Biochemist: The target is a C2 domain-containing protein, possibly just one domain of it, with this sequence: MTSITTTRPADATFVVYDEPRWETQATVWTGIPGAKVPLNLGGDTAVYRAIFVATFSAEALAEGTNGLGCATVFFGNTAAEPVSDNHRYVTTRSNPEWSSHTFVRTIKFDTAFDLRDVTAEVRVKVVGADTKLGIQNWVLKVERFNY
The starting binder is a 94-residue minibinder: QNKDYKNVIISLDEFLSILKKMGLSEENIKEFEKAFKKYAKDKGGRLDSKDLDDMFYDEFQANKGRKYEINGKEYTGAQVLLLFIDYFLEYLSQ

Co-folded model of the target and the binder:
């Protein structure tokens, strides 16, 4: 499914945020510390099918010659959609500057098998040998829509 | 316990053994047996994980608000499916 239509608000909303600068030079997807929401929905609040919409906003600084930072949201080990390396924090300037970036990702779980022990996590990586990515003043919001 | 459930197909006998191990009432087991047979009719008598999820989902949508009995305690349909998944994954780890 490529769309959702509803006349009601999300069935749940999760918000986490933090302020301190955190940095990485990792060239593989690495979680931003604390930028995660456990979605283990068993027990009395059990949910077996859902669409999630994740919104992430952050201040970012990519340093280095042709430095690039990439960010997305993973639900478990699956990147949420749209999947693209073009969601980037880029600087080609001699004096790199902090900039504010926001993106939205979505994922549909149409079986309880895939949903039952899932954590939404913002992950980042750098591209380029001397690239350092700084992240600060970030917010992760995850909205769940049961169906 | 780390087995890939996505490619696993189970028979009626395997399905029933899992339900019995869960502790579902005999009445609920008979109901799910009927549902399994309906879904497996065009699939050679065996269902994969997606088929099982669809079967449970359809049963729960047809019987909204119904509670199920596991070891004398009441559960919603969603709770039954999540518990079934735990037992199914344990069965695969044998």
């Amino acid at each position: 499914m490529t769309s959702i239509t509803t006349t009601r608000p999300a069935d749940a909303t999760f918000v986490v945020y933090d302020e301190p600068r955190w940095e990485t030079q990792a060239t593989v997807w690495t979680g931003i510390p604390g930028a995660k929401v456990p979605l283990n929905l068993g027990g009395d609040t059990a949910v077996y099918r859902a669409i999630f919409v994740a919104t992430f906003s952050a201040e970012a600084l990519a340093e280095g010659t042709n430095g690039l930072g990439c960010a997305t949201v993973f639900f478990g080990n699956t990147a949420a959609e749209p999947v693209s390396d073009n969601h980037r924090y880029v600087t080609t300037r001699s004096n790199p500057e902090w900039s504010s970036h926001t993106f939205v990702r979505t994922i549909k779980f149409d079986t309880a098998f895939d949903l039952r022990d899932v954590t939404a996590e913002v992950r980042v990586k750098v591209v380029g040998a001397d690239t350092k990515l700084g992240i600060q003043n970030w917010v992760l919001k995850v909205e769940r829509f049961n169906y | 316990q780390n087995k890939d459930y996505k490619n696993v197909i189970i028979s009626l006998d395997e399905f029933l053994s899992i339900l019995k191990k869960m502790g579902l009432s005999e009445e609920n087991i008979k109901e799910f047996e009927k549902a399994f047979k309906k879904y497996a009719k065009d699939k050679g008598g065996r269902l994969d994980s997606k088929d099982l999820d669809d079967m449970f989902y359809d049963e729960f949508q047809a019987n909204k608000g119904r509670k199920y009995e596991i070891n004398g305690k009441e559960y919603t349909g969603a709770q039954v499916l999540l518990l079934f998944i735990d037992y199914f994954l344990e069965y695969l780890s044998q």
Which part of the target does it cover?

Structural biologist: Two neighboring stretches: a loop region from Gly43 to Arg49, and a segment from Asp110 to Asp117 that includes a short helix. Target Phe113 offers an aromatic surface, Arg49 and Arg116 are positive, and Asp114 and Asp117 are negative. The binder meets them with helix 1, helix 4 and helix 5. Everything we discuss, structures and binding outcomes alike, is computed, not measured at the bench. The reference is the best-ranked design so far, and each trial is compared with it.

Biochemist: The first trial combines Asp54Gly on helix 4 with Phe84Thr and Phe88Gln on helix 5. In the starting design, Asp54 forms a salt bridge with target Arg49, Phe88 packs against target Phe113, and Phe84 only grazes that same residue. What happens?

Structural biologist: The triple change is predicted to be severely damaging, so the starting design remains the reference. The model finds no reliable placement for the variant, so there are no new contacts to read. A likely reason is the combined loss of a negative charge facing Arg49 and of aromatic surface near Phe113, but the three changes can't be separated.

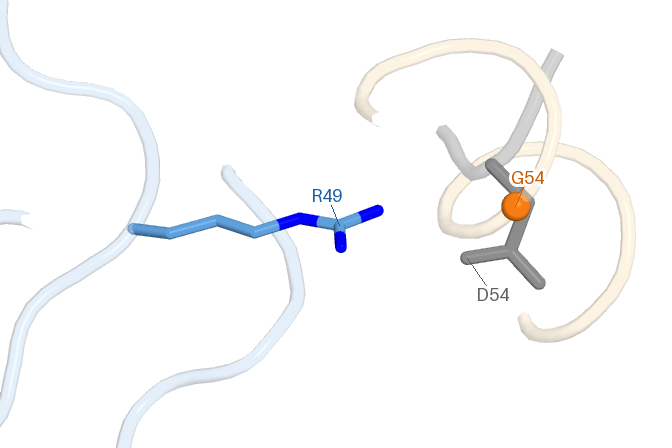
Asp54Gly laid onto the earlier design's pose, near target Arg49; old side chain gray, new one orange, target residues blue. Dashes in these pictures mark polar contacts in a single prediction; the description keeps to bonds found in a majority of the models.

Biochemist: Next come Tyr57Ile on helix 4, with Leu82Met and Phe88Tyr on helix 5. Tyr57 packs on target Tyr48, Arg49 and Tyr147 and its side chain hydrogen-bonds to the backbone of Tyr147, while Leu82 packs on Ala46.

Structural biologist: This trio comes out behind in the prediction, and the reference is unchanged. Again the modelled pose is too uncertain to show what replaces the old contacts. Isoleucine has neither the ring nor the hydroxyl of Tyr57, which may contribute, but the blame can't be assigned to one change.

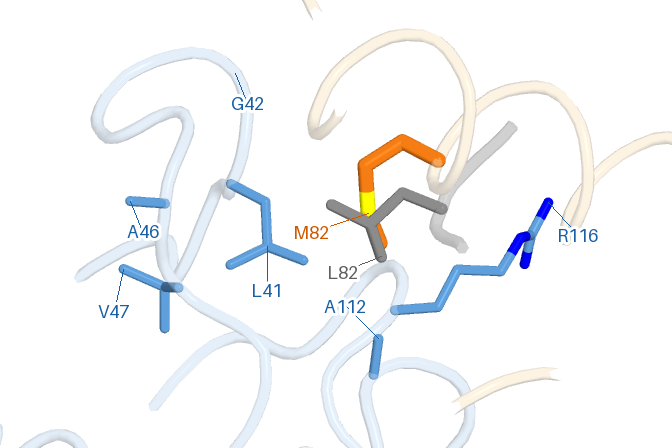
Leu82Met, with target residues including Gly42, Ala46 and Ala112.

Biochemist: Now a single change, Asp53Asn on helix 4. Asp53 forms a salt bridge with target Arg49, packs on Thr111 and Phe113, and its side chain hydrogen-bonds to the backbone of Ala112. Does it matter if the charge goes?

Structural biologist: It does, and the variant ranks higher in the prediction, becoming the new reference. Asn53 gives up the salt bridge but keeps the hydrogen bond to Ala112's backbone and adds one to Tyr48's backbone, along with packing on Tyr48. An uncharged amide probably suits this backbone-rich spot better than a carboxylate, and Asp54 still pairs with Arg49.

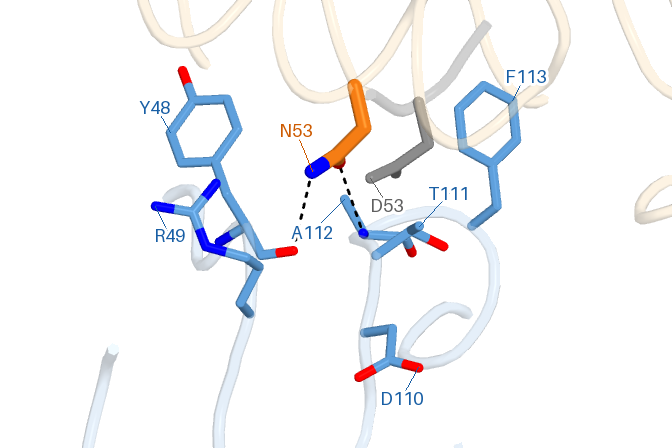
Asp53Asn, with target residues including Tyr48, Arg49, Ala112 and Phe113.

Biochemist: With Asn53 in place, the next trial makes Gln1Ser and Ile9Lys, both in loops, and Leu82Ala on helix 5. Only Leu82 touches the target, packing on Gly42.

Structural biologist: Together they are predicted to boost binding, and all three are carried forward. The contacts don't explain it: Ala82 loses the packing on Gly42, and neither Ser1 nor Lys9 gains a lasting contact. The benefit belongs to the set, not to any one member.

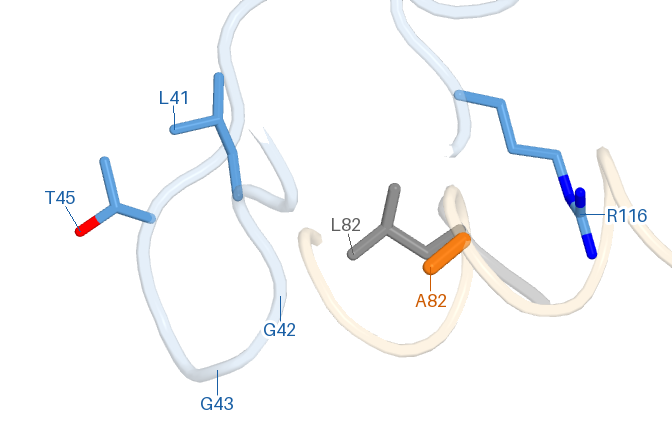
Leu82Ala, with target residues including Gly42, Gly43 and Arg116.

Biochemist: Then three changes on helix 5: Gln79Asp, Asp86Tyr and Phe88Val. Gln79 makes only slight contact with target Asp44, Asp86 forms a salt bridge with Arg116, and Phe88 packs on Phe113.

Structural biologist: Predicted affinity is lower, so the reference stays. Tyr86 has no salt bridge to offer Arg116, and Asp79 finds no lasting partner. Val88 still packs on Phe113, but Leu52 and Asn53 lose their packing there, and Tyr5 loses a hydrogen bond to Asp114's backbone. Losing the charge pair is a plausible contributor, though the trial doesn't isolate it.

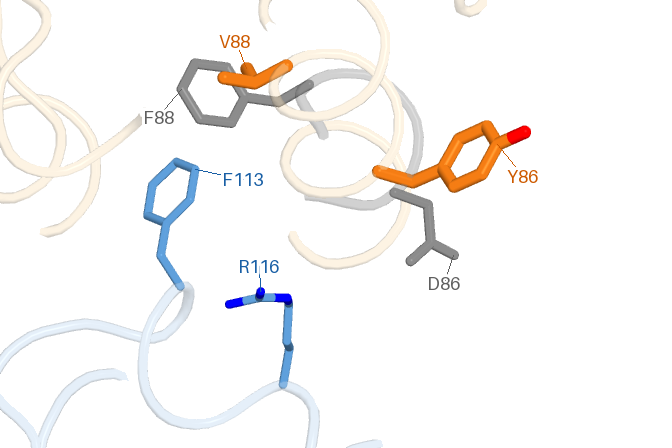
Phe88Val and Asp86Tyr, with target Phe113 and Arg116.

Biochemist: What about Tyr57His alone? In the current reference, Tyr57 packs on target Tyr48.

Structural biologist: It is predicted to be tolerated, with binding about the same, so Tyr57 is kept. His57 still packs on Tyr48 and adds a hydrogen bond to Arg49. Both side chains are aromatic, which may be why they are interchangeable here.

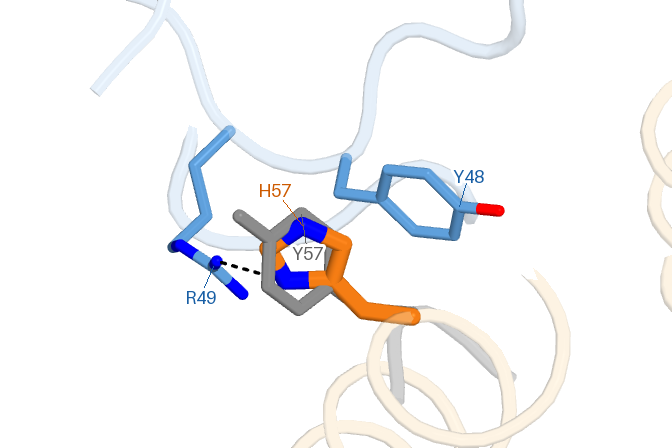
Tyr57His, with target Tyr48 and Arg49.

Biochemist: One position earlier on helix 4, Phe56Tyr adds a hydroxyl to a ring at the fringe of target Tyr48.

Structural biologist: The prediction shows no real difference, and the reference keeps Phe56. Tyr56 makes the same marginal contact with Tyr48. Nearby, Phe60 picks up packing on Tyr48 while Asn53 loses its own. A residue this peripheral probably has little leverage.

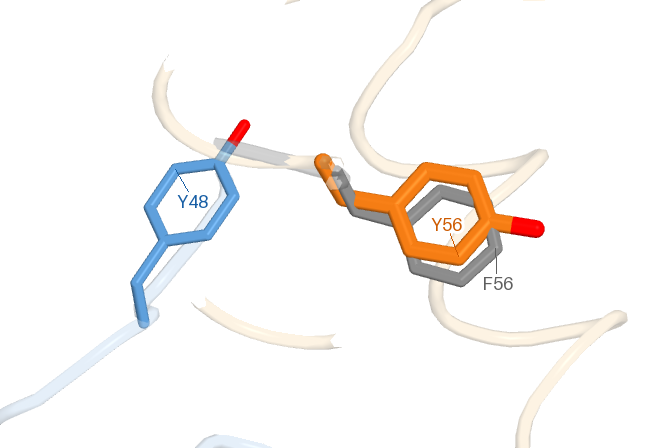
Phe56Tyr, with target Tyr48.

Biochemist: The next trial joins Lys6Gln on helix 1, Leu52Ala on helix 4 and Asp86Thr on helix 5. Lys6 and Asp86 form salt bridges with target Asp114 and Arg116, and Leu52 packs on Phe113.

Structural biologist: The trio falls far behind in the prediction, leaving the reference alone. The model can't place this variant dependably. Two charged partners and much of a hydrophobic side chain go at once, which plausibly weakens the interface, but their separate shares are unknown.

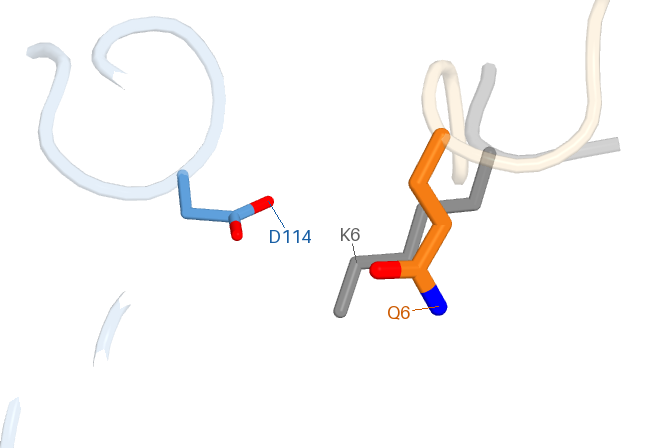
Lys6Gln laid onto the earlier design's pose, near target Asp114.

Biochemist: Helix 5 again, now with Ala78Leu, Phe84Met and Ile85Phe. Ala78 packs on target Asp44, Thr45 and Ala46, Phe84 on Phe113, and Ile85 on Ala112, Phe113 and Arg116.

Structural biologist: This is predicted to be strongly damaging, and the reference holds. No trustworthy pose emerges. Leu78 and Phe85 are both bulkier than what they replace, so crowding is a reasonable suspicion, but no more than that for a triple change.

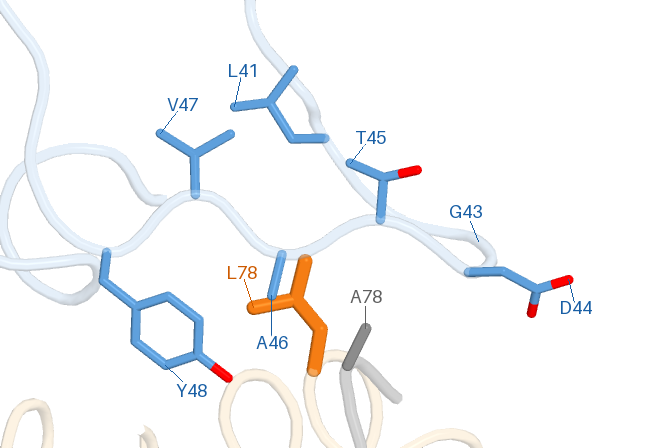
Ala78Leu laid onto the earlier design's pose, with target residues including Asp44, Thr45 and Ala46.

Biochemist: Ser49Ala is a small change on helix 4, where Ser49 packs on target Phe113. Is the hydroxyl needed?

Structural biologist: The model suggests so: the alanine variant ranks lower, and Ser49 stays. Ala49 still packs on Phe113, and Tyr57, Phe60 and Leu89 even gain packing elsewhere. The contacts therefore don't account for the drop; the lost polarity may matter in a way they don't capture.

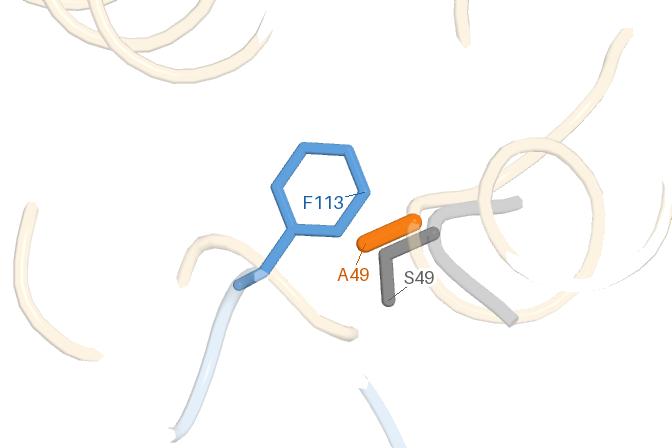
Ser49Ala, with target Phe113.

Biochemist: Near the end of helix 5, Leu89Lys swaps a hydrophobic side chain for a positive one. Leu89 has only a glancing contact with target Arg116.

Structural biologist: This one comes out ahead in the prediction, and Lys89 joins the reference. Its side chain hydrogen-bonds to the backbone of Phe113, a polar contact leucine can't make, which probably helps. One apparent drawback is that Asp86 now sits close to the like-charged Asp117.

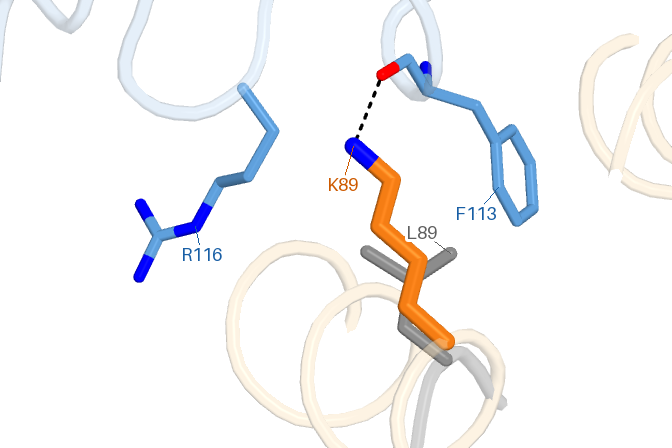
Leu89Lys, with target Phe113 and Arg116.

Biochemist: From that design, the next trial makes Met22Ile on helix 2, Tyr39Ala on helix 3 and Lys50Glu on helix 4. Of these, only Lys50 meets the target, packing on Thr111.

Structural biologist: The set is predicted to be neutral, so none of it is adopted. Glu50 keeps the packing on Thr111 and forms a salt bridge with Arg49, as its negative charge allows. That brings no net predicted gain, though effects of the other two changes could be masking one another.

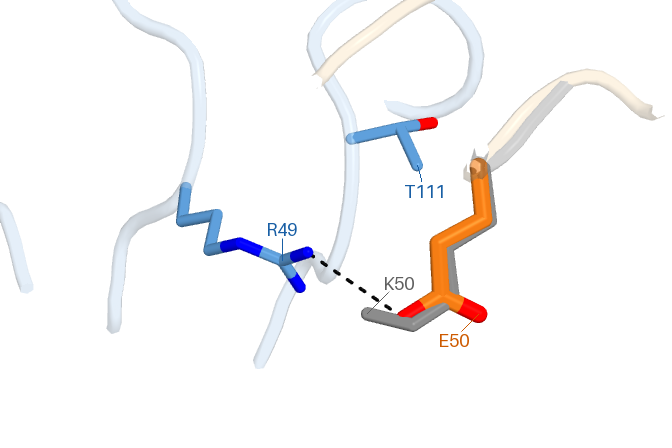
Lys50Glu, with target Arg49 and Thr111.

Biochemist: Lys3Gln on helix 1 removes a charge from a residue with no lasting target contact. Any effect?

Structural biologist: Essentially none in the prediction, and the reference retains Lys3. Gln3 doesn't engage the target either, which fits the flat result.

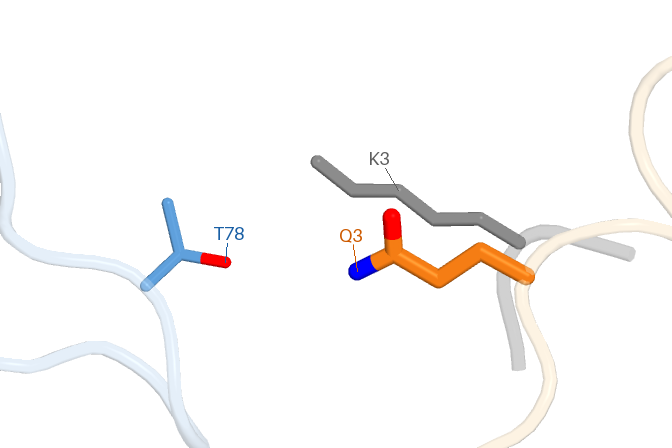
Lys3Gln, with target Thr78.

Biochemist: Back to position 49, this time with a long side chain: Ser49Met.

Structural biologist: It is predicted to diminish binding, so serine survives again. Met49 packs on Phe113, but Tyr5 loses its packing there and its hydrogen bonds to the backbones of Phe113 and Asp114. Bulk may disturb Tyr5, yet the smaller alanine also fell behind, so size isn't the whole story. A small, polar residue fits both results.

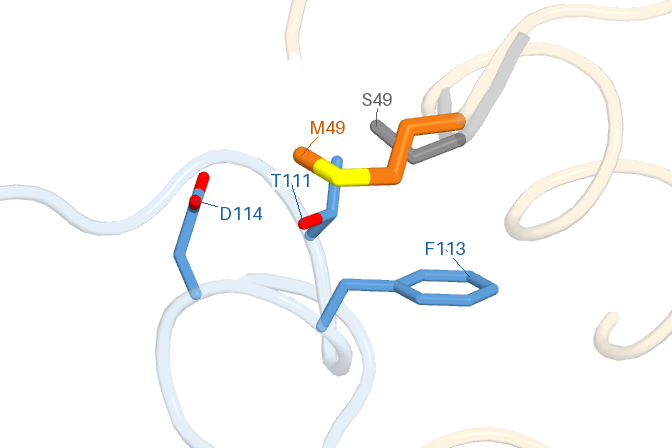
Ser49Met, with target Thr111, Phe113 and Asp114.

Biochemist: Phe88Leu tests position 88 by itself, trading the ring that packs on target Phe113 for a branched aliphatic chain.

Structural biologist: The leucine variant is behind in predicted affinity, and Phe88 stays. Leu88 still packs on Phe113, but Tyr5 shifts away from Phe113 toward Arg116 and Asp117. The aromatic ring seems to suit Phe113 better than an aliphatic side chain does.

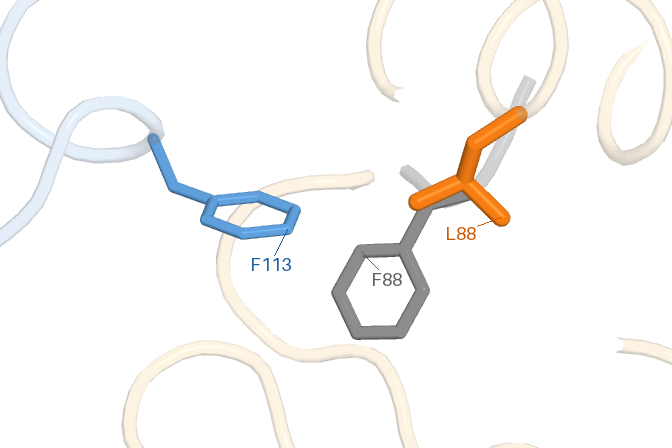
Phe88Leu, with target Phe113.

Biochemist: Another triple: Asp54Glu on helix 4, with Ala78Leu and Ile85Met on helix 5. Asp54 pairs with target Arg49, Ala78 packs on Thr45 and Ala46, and Ile85 on Ala112, Phe113 and Arg116.

Structural biologist: Predicted affinity drops sharply, and the reference is untouched. The variant has no dependable modelled pose. Glu54 keeps the negative charge, so charge loss isn't the cause; added bulk at 78 is one possibility, but this trial can't single it out.

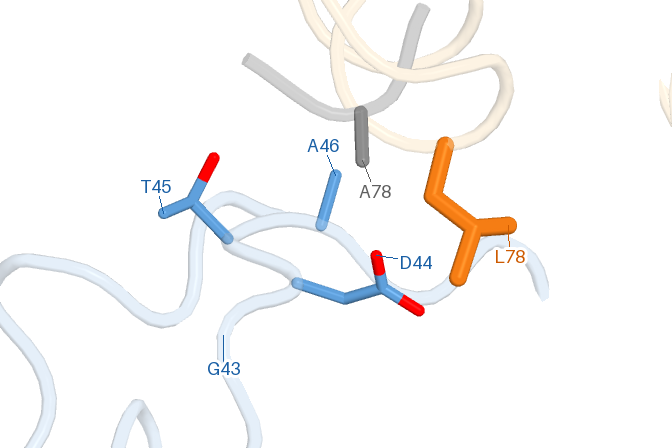
Ala78Leu, with target Gly43, Asp44, Thr45 and Ala46.

Biochemist: And Lys6Arg on helix 1 with Leu81Asn and Ile85Val on helix 5? Lys6 now only brushes target Asp114, while Leu81 packs on Tyr48 and Ala112.

Structural biologist: The combination is predicted to be heavily damaging, so it isn't carried forward. Arg6 does form a salt bridge with Asp114, and Val85 retains all of Ile85's packing partners. Asn81, however, loses Ala112, and Ala78 loses Thr45. Putting a polar amide in a hydrophobic contact is the likeliest problem, though not a proven one.

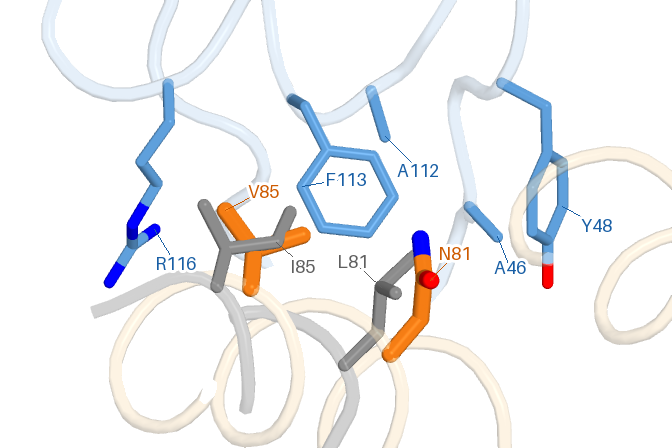
Ile85Val and Leu81Asn, with target residues including Tyr48, Ala112 and Phe113.

Biochemist: So which design finishes as the overall best?

Structural biologist: The one carrying Asp53Asn, Gln1Ser, Ile9Lys, Leu82Ala and Leu89Lys. It is predicted to bind far better than the starting design, and the model is confident in its interface.
Its sequence is: SNKDYKNVKISLDEFLSILKKMGLSEENIKEFEKAFKKYAKDKGGRLDSKDLNDMFYDEFQANKGRKYEINGKEYTGAQVLALFIDYFKEYLSQ

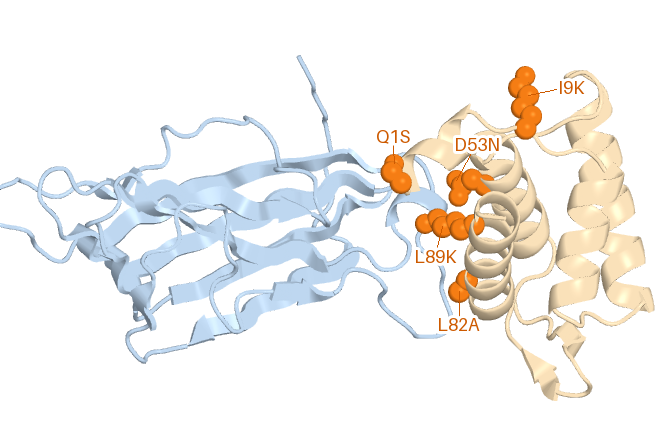
The whole final complex, target pale blue and binder pale orange, with side chains that differ from the start as orange spheres.

Biochemist: What does this target want from a binder?

Structural biologist: The predictions favor a hydrophobic and aromatic cluster around target Phe113: Tyr5, Leu52, Phe84, Ile85 and Phe88. Position 88 has the clearest evidence, since leucine alone falls behind; valine, tyrosine and glutamine also appear in losing sets. Leu81 covers Tyr48 and Ala112, and asparagine there is suspect.

At position 53, asparagine is favored over aspartate, reaching the backbones of Tyr48 and Ala112. At 89, lysine is favored over leucine, reaching Phe113's backbone. Position 49 favors serine over both alanine and methionine.

For charge, Asp54 facing Arg49 and Asp86 facing Arg116 are sensible to keep, though they were altered only within larger sets. Position 57 accepts tyrosine or histidine against Tyr48.

Biochemist: And what should a designer avoid?

Structural biologist: Be wary of leucine at 78, where alanine sits against Thr45 and Ala46; both sets containing it did very poorly, but neither isolates it. Don't assume that more contacts mean a better prediction, either: Ser49Ala gained several and still fell behind. Finally, the gain from Gln1Ser, Ile9Lys and Leu82Ala is a shared one, so which of them matters remains open.